# Nanobody design against a DUF1488 domain-containing protein

Target, a DUF1488 domain-containing protein: MSVYVDEGFRPCVTECATVAFRVCCDDRAQIFEVSAEALVTYCGAASKRKQDLLVAFEDAQLEILSVAAQKWTFRPTEPVRLGLDEFRMVRH

Starting nanobody, numbered sequentially rather than by an antibody scheme: QLQLVESGGGLVQAGGSMRLSCAASGSLINYPVGWHRQAPGKQRELVAAILNDLTRYDDSVKGRFTISRDNTKNTVYLQMNSLKVEDTAVYYCARRDFGIGRIYDYWGQGTQVTVSS

Folding the sequences together gives this model.
Amino acid sequence: MSVYVDEGFRPCVTECATVAFRVCCDDRAQIFEVSAEALVTYCGAASKRKQDLLVAFEDAQLEILSVAAQKWTFRPTEPVRLGLDEFRMVRH
Amino acid sequence: QLQLVESGGGLVQAGGSMRLSCAASGSLINYPVGWHRQAPGKQRELVAAILNDLTRYDDSVKGRFTISRDNTKNTVYLQMNSLKVEDTAVYYCARRDFGIGRIYDYWGQGTQVTVSS
Repeated sequence: MSVYVDEGFRPCVTECATVAFRVCCDDRAQIFEVSAEALVTYCGAASKRKQDLLVAFEDAQLEILSVAAQKWTFRPTEPVRLGLDEFRMVRH
Repeated sequence: QLQLVESGGGLVQAGGSMRLSCAASGSLINYPVGWHRQAPGKQRELVAAILNDLTRYDDSVKGRFTISRDNTKNTVYLQMNSLKVEDTAVYYCARRDFGIGRIYDYWGQGTQVTVSS
């Protein structure tokens, strides 16, 4: 069993200042959104500019995926948001 | 201070295999650990990374390199198969710490990998 970022879904910056991405787990997939604030605070984004957010997403992809996996929703009806609290809670 | 020591490098003919080891003086559990490489005159680049059960590879090494870990030995491995001359570089192991507002990496000293044709 593996969890990975779906390369078939191009990460993009949303109108809500998040980076949207898709995570695959077995035969299921979910859309997640990581906030710009989390990217700046925990993922090394240089600013909240679109390109800086995308670079930080790529550079910290394993960290972001680890947080996403802990917030995997059994029956998603909309993208799951990963903000400051979600990153803070993943650290033991 | 955390110490990382790379080993296993050397000279190998193209098409050959080699396994690198990164031994840590402390735990690697819940920390991203990456293998990076730097060829002469080029910038250091990420080759592969592991965080617990999650792995990621640069496109240039997918299918040829495998990163793995042994938590009982605080060691991360890079198995390199089907080596090419362009894989020649100094390979570095790094542990990334999660910091608020800052990412900090602990680096090893590097081990030379030379692939001859």

All structures and binding outcomes here were predicted by computation, not measured in experiments.

## CDR2 and the target's T41–G44 stretch

Step 1 swapped the binder's I to L at position 50, L to K at 51 and R to Q at 102. It ranked lower than the start, which remained the current lead. In CDR2, L51 had rested against target L62 and I50 had grazed it, while R102 in CDR3 had grazed target T41. The variant could not be placed reliably, but lysine's charge may have suited that hydrophobic spot poorly.

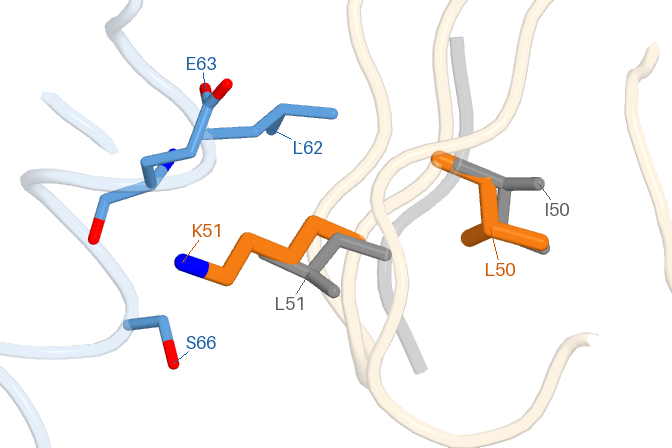
L to K at 51 and I to L at 50, overlaid on the earlier pose (old side chains gray, new orange), with target L62, E63 and S66 (blue). Throughout, dashed lines are the polar contacts of just the one model drawn; a bond that most other predictions lack is treated as absent in the text.

Step 2, I to L at position 103, left computed binding about level and was not kept. Both isomers lay against target C43 and G44, suggesting that this loop accepted either shape.

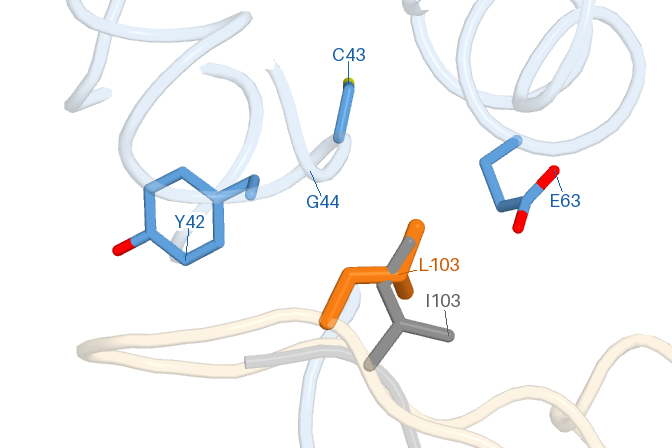
I to L at 103, with target C43 and G44.

Step 3 combined N to Y at position 30, L to Y at 51, R to H at 56 and F to Y at 98. Computed binding went down. No dependable pose emerged, but histidine, shorter and mostly neutral, probably could not reproduce the salt bridge from binder R56 to target E58.

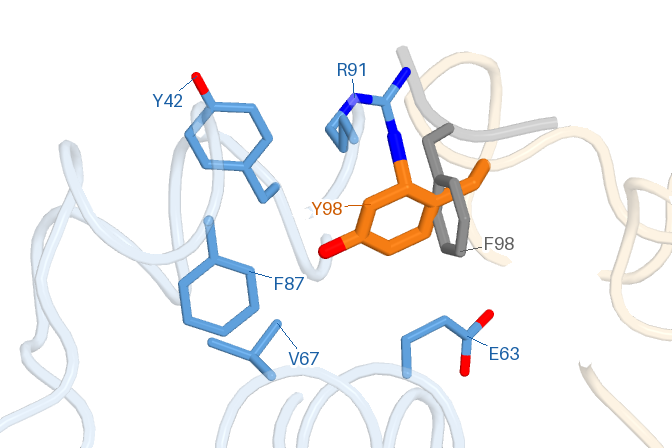
F to Y at 98, with target Y42, E63 and R91.

In step 4, G to N at position 101 ranked higher, giving a new lead. Both versions of this CDR3 residue formed a backbone-to-backbone hydrogen bond with target T41, so the contacts did not explain the gain.

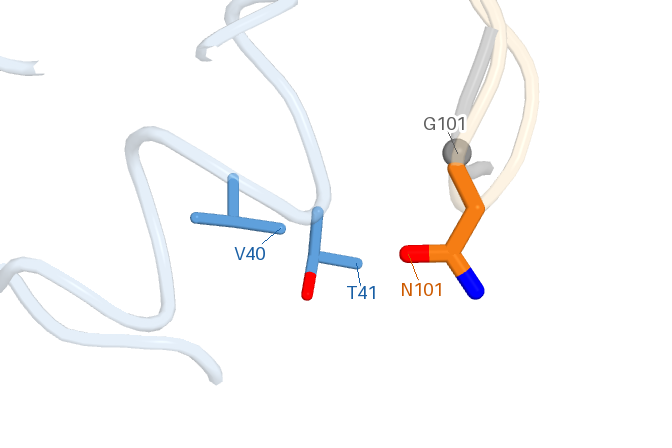
G to N at 101, with target V40 and T41.

Step 5 swapped N to S at position 30, R to P at 96, R to S at 102 and I to L at 103. It ranked far lower and had no trustworthy pose. Binder R96 had formed salt bridges with target D59 and E63. Proline lacks that charge and restricts the backbone, making it a likely contributor.

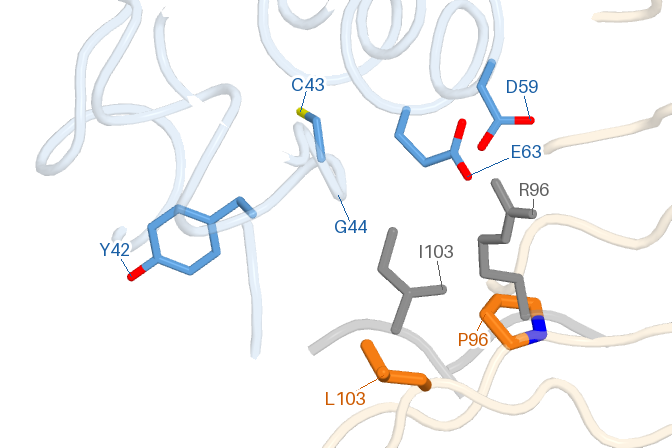
R to P at 96 and I to L at 103, overlaid on the earlier pose, with target C43, G44, D59 and E63.

Step 6, T to I at position 55, N to G at 101 and I to L at 103, was predicted to destabilize the complex. Binder position 55 still only brushed target L62. The restored glycine made no hydrogen bond to target T41, and binder L103 had no lasting contact, suggesting that this end of CDR3 had loosened.

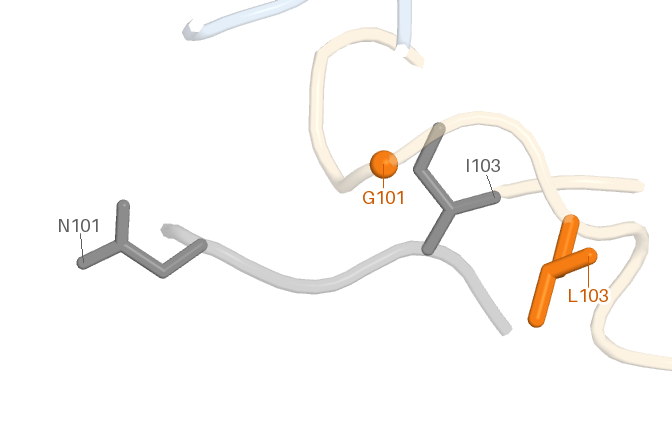
N to G at 101 and I to L at 103, with the old binder overlaid on the new pose and no target residue close enough to draw.

With N to D at position 52 in step 7, computed binding fell. Neither residue held a stable contact from this CDR2 position. Elsewhere, binder F98 gained target V90, while binder N101 and I103 let go of target T41, C43 and G44. The cost therefore appeared indirect.

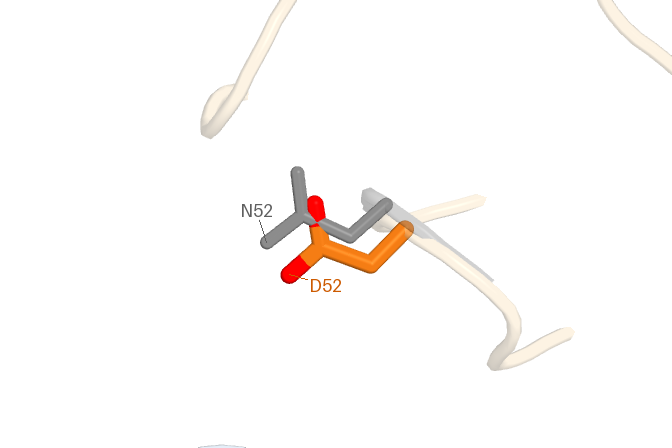
N to D at 52, with no target residue close enough to draw.

Step 8 swapped I to W at position 50, G to M at 99, N to S at 101 and I to L at 103. Computed binding dropped sharply. Binder I50 and G99 had only skimmed target L62 and T41, respectively. Bulkier residues may have distorted the loops, though the binding geometry was too uncertain to tell.

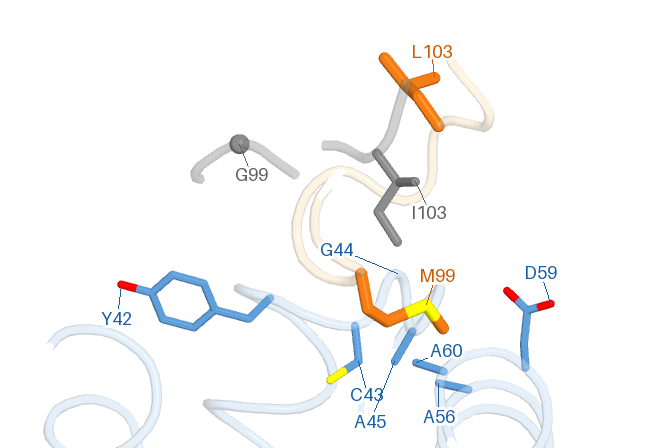
G to M at 99 and I to L at 103, overlaid on the earlier pose, with target Y42, C43 and G44.

## The target's E58–S66 helix and Y42

Step 9 swapped P to K at position 32, D to G at 53, I to P at 100 and I to L at 103. It was predicted to stabilize the complex, and all four swaps joined N101 in the current lead.

In CDR1, P32 had simply leaned on target E63. K32 added a salt bridge to it, a hydrogen bond to the backbone of target D59 and packing against target L62. Lysine's long hydrocarbon stem and positive tip plausibly suited this partly hydrophobic, partly acidic helix. Binder P100 and F98 both settled against target Y42, while binder L103 made only glancing contacts and position 53 still made no steady ones. No single swap could be credited.

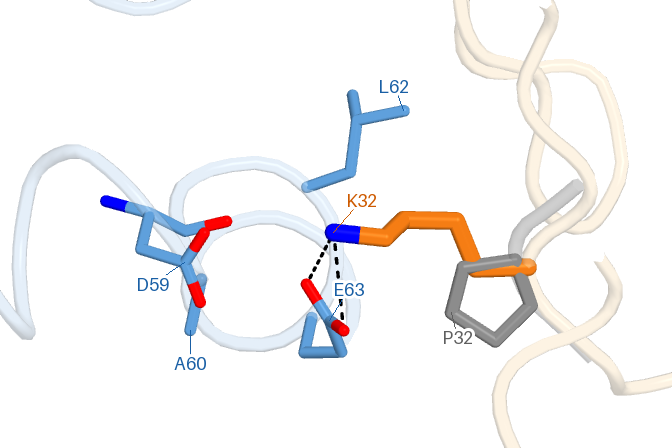
P to K at 32, with target D59, L62 and E63.

Step 10 brought L to Y at position 51, T to S at 55, R to L at 56 and P to V at 100, and ranked far lower. Binder L56 still met target L62 but lacked arginine's polar bonds to target E58 and Q61. Binder V100 only brushed target Y42, and the backbone bond to target T41 disappeared. New contacts, including a salt bridge from binder D97 to target R91, apparently did not compensate.

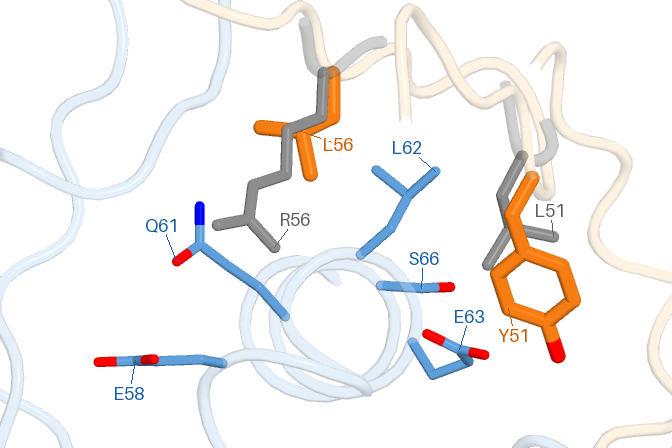
L to Y at 51 and R to L at 56, with target E58, Q61 and L62.

In step 11, L to D at position 54, F to I at 98 and R to L at 102 were predicted to destabilize the complex greatly. Binder L54 had covered target L65 and S66, and binder F98 had lain against target Y42 and E63. With no reliable pose, a charge on the hydrophobic patch and the missing aromatic ring were only possible explanations.

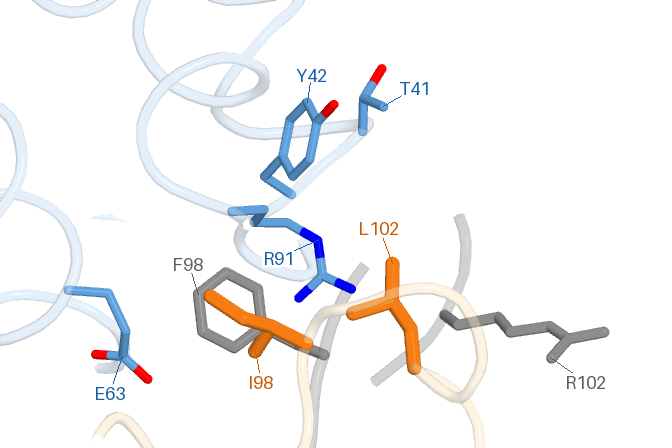
F to I at 98 and R to L at 102, overlaid on the earlier pose, with target T41, Y42, E63 and R91.

Step 12 swapped N to G at position 30, Y to H at 31 and F to Y at 98. Computed binding went far down. The two CDR1 positions had little contact before or after. Binder Y98 left target Y42 and R91 for C43, G44, D59 and A60, and binder R96 lost its salt bridges. The relocated ring may have interfered with that arginine.

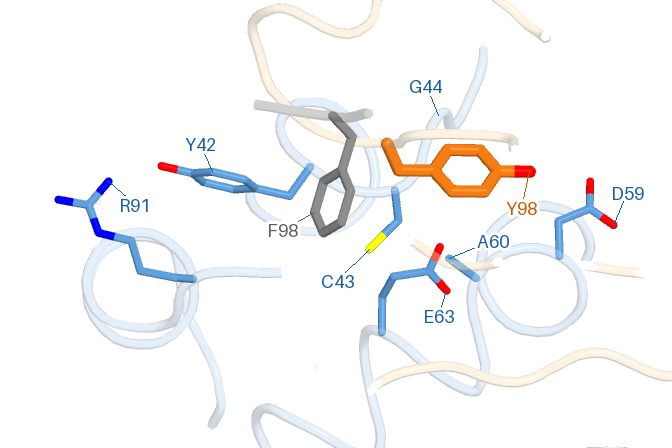
F to Y at 98, with target Y42, C43, D59 and E63.

Step 13 combined L to Y at position 51, R to H at 96, F to Y at 98 and N to Y at 101. It ranked far below the current lead. Binder Y51 kept leucine's partners, but H96 and Y101 disengaged, and Y98 lost target Y42. Giving up the salt bridges to target D59 and E63 and the bond to target T41 probably contributed.

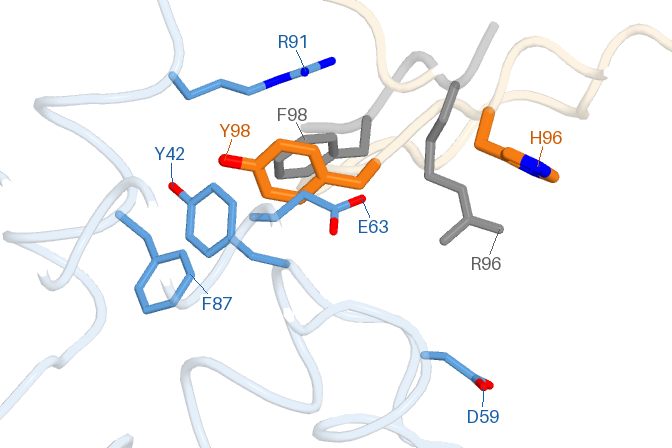
R to H at 96 and F to Y at 98, with target Y42, D59, E63 and R91.

## The interface core and its rim near target S66 and H92

Step 14, N to D at position 52, F to Y at 98 and R to Y at 102, ranked lower. Binder D52 gained a hydrogen bond to target S66, and binder Y102 found no stable partner. The ring at 98 again lost target Y42, and the links from binder R96 to target D59 and binder N101 to target T41 broke, perhaps outweighing the new bond.

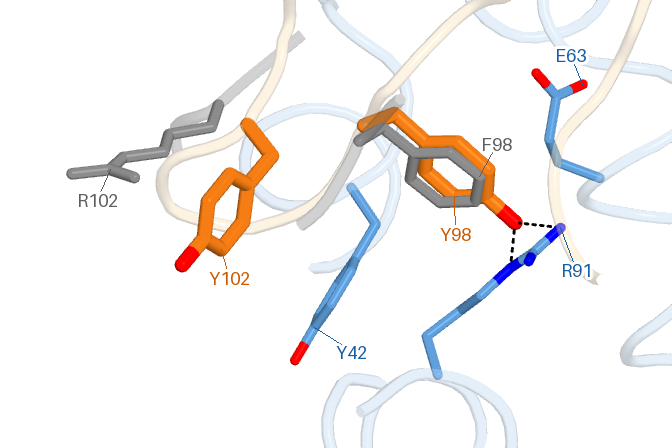
F to Y at 98 and R to Y at 102, with target Y42, E63 and R91.

Step 15 swapped A to Y at position 49, T to M at 55 and R to N at 96. Computed binding fell steeply, and the binder's placement was uncertain. Asparagine could not replace arginine's charge pairing with the helix, and the larger CDR2 residues may have crowded target L62, which their predecessors had just grazed.

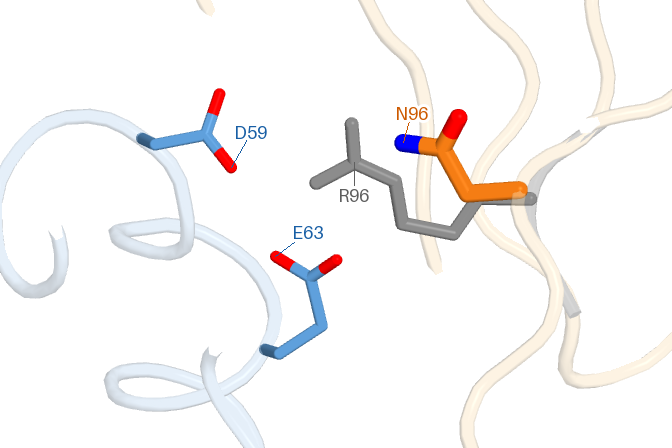
R to N at 96, overlaid on the earlier pose, with target D59 and E63.

In step 16, N to G at position 30 alone was predicted to destabilize the complex. Where N30 had no regular partner, G30 made a backbone hydrogen bond to target H92. Binder F98, however, traded target Y42 for V90, possibly a poor exchange for an aromatic ring.

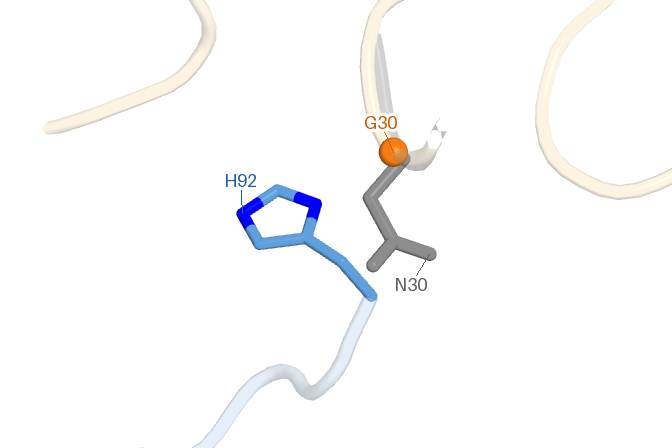
N to G at 30, with target H92.

Step 17 brought K to V at position 32, L to P at 54, T to D at 55 and G to R at 99. It ranked far lower, without a credible pose. Likely costs included removing binder K32's charge beside target E63 and binder L54's cover over target L65.

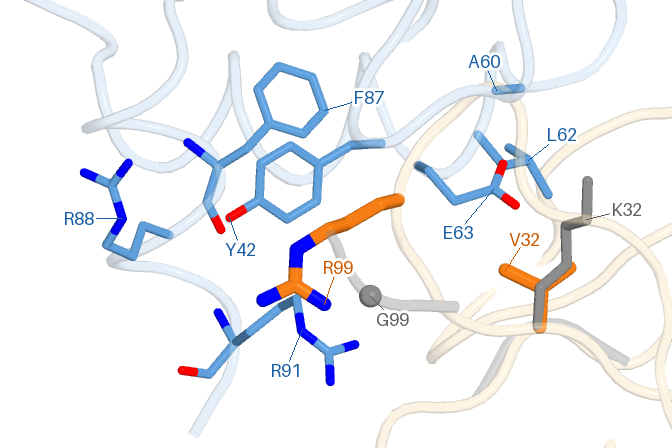
K to V at 32 and G to R at 99, overlaid on the earlier pose, with target Y42, L62, E63 and R91.

Step 18 swapped N to G at position 30, N to D at 52 and R to Y at 102. Computed binding went up, and all three entered the current lead. These positions had lacked steady contacts and now only brushed target R91, S66 and T41, respectively, which did not explain the gain. The first two swaps had each ranked lower alone (position 52 on an earlier lead), and the third was never tried alone.

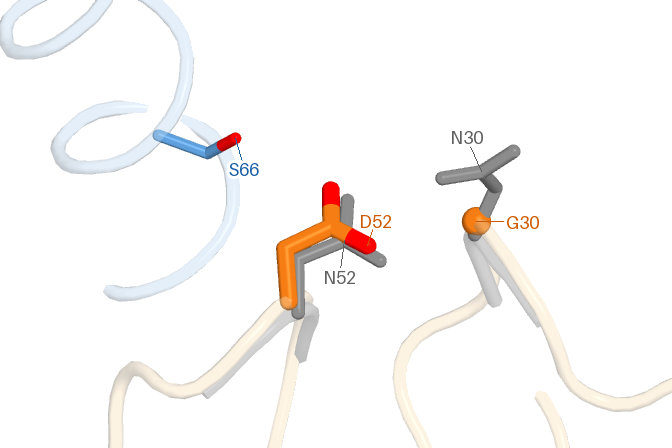
N to G at 30 and N to D at 52, with target S66.

## The whole interface

The design from step 18 was the best overall, ranking far higher than the start with a confidently predicted interface: QLQLVESGGGLVQAGGSMRLSCAASGSLIGYKVGWHRQAPGKQRELVAAILDGLTRYDDSVKGRFTISRDNTKNTVYLQMNSLKVEDTAVYYCARRDFGPNYLYDYWGQGTQVTVSS

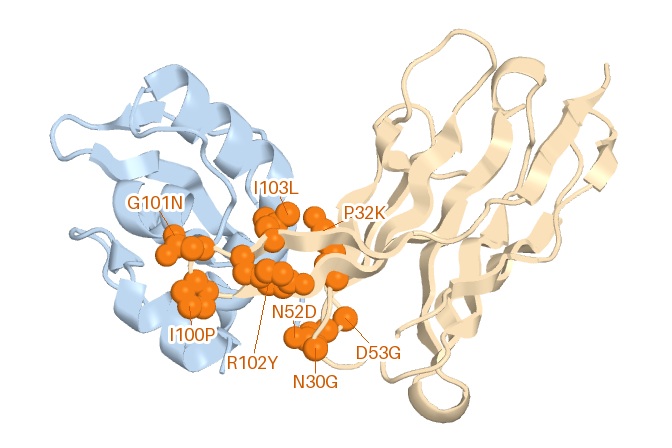
The final complex, with the target pale blue, the binder pale orange and side chains that differ from the start as orange spheres.

The predictions favored long, positive binder side chains along the acidic helix: K32 at target E63, R56 at target E58, and R96 at target D59 and E63. Beside them, hydrophobic binder L51 and L54 covered the patch around target L62, L65 and S66. In CDR3, the favored arrangement set the nonpolar rings of F98 and P100 against target Y42, the backbone of N101 against target T41, and leucine or isoleucine at 103 against target C43.

The predictions disfavored designs that removed those positive charges, put charges at binder positions 51 or 54, or replaced binder F98, even with tyrosine. Those swaps always came with others, so their individual costs remained inferences. Rim positions such as binder 30 and 52 were best judged in combination, and a new hydrogen bond there did not ensure better computed binding when central contacts slipped.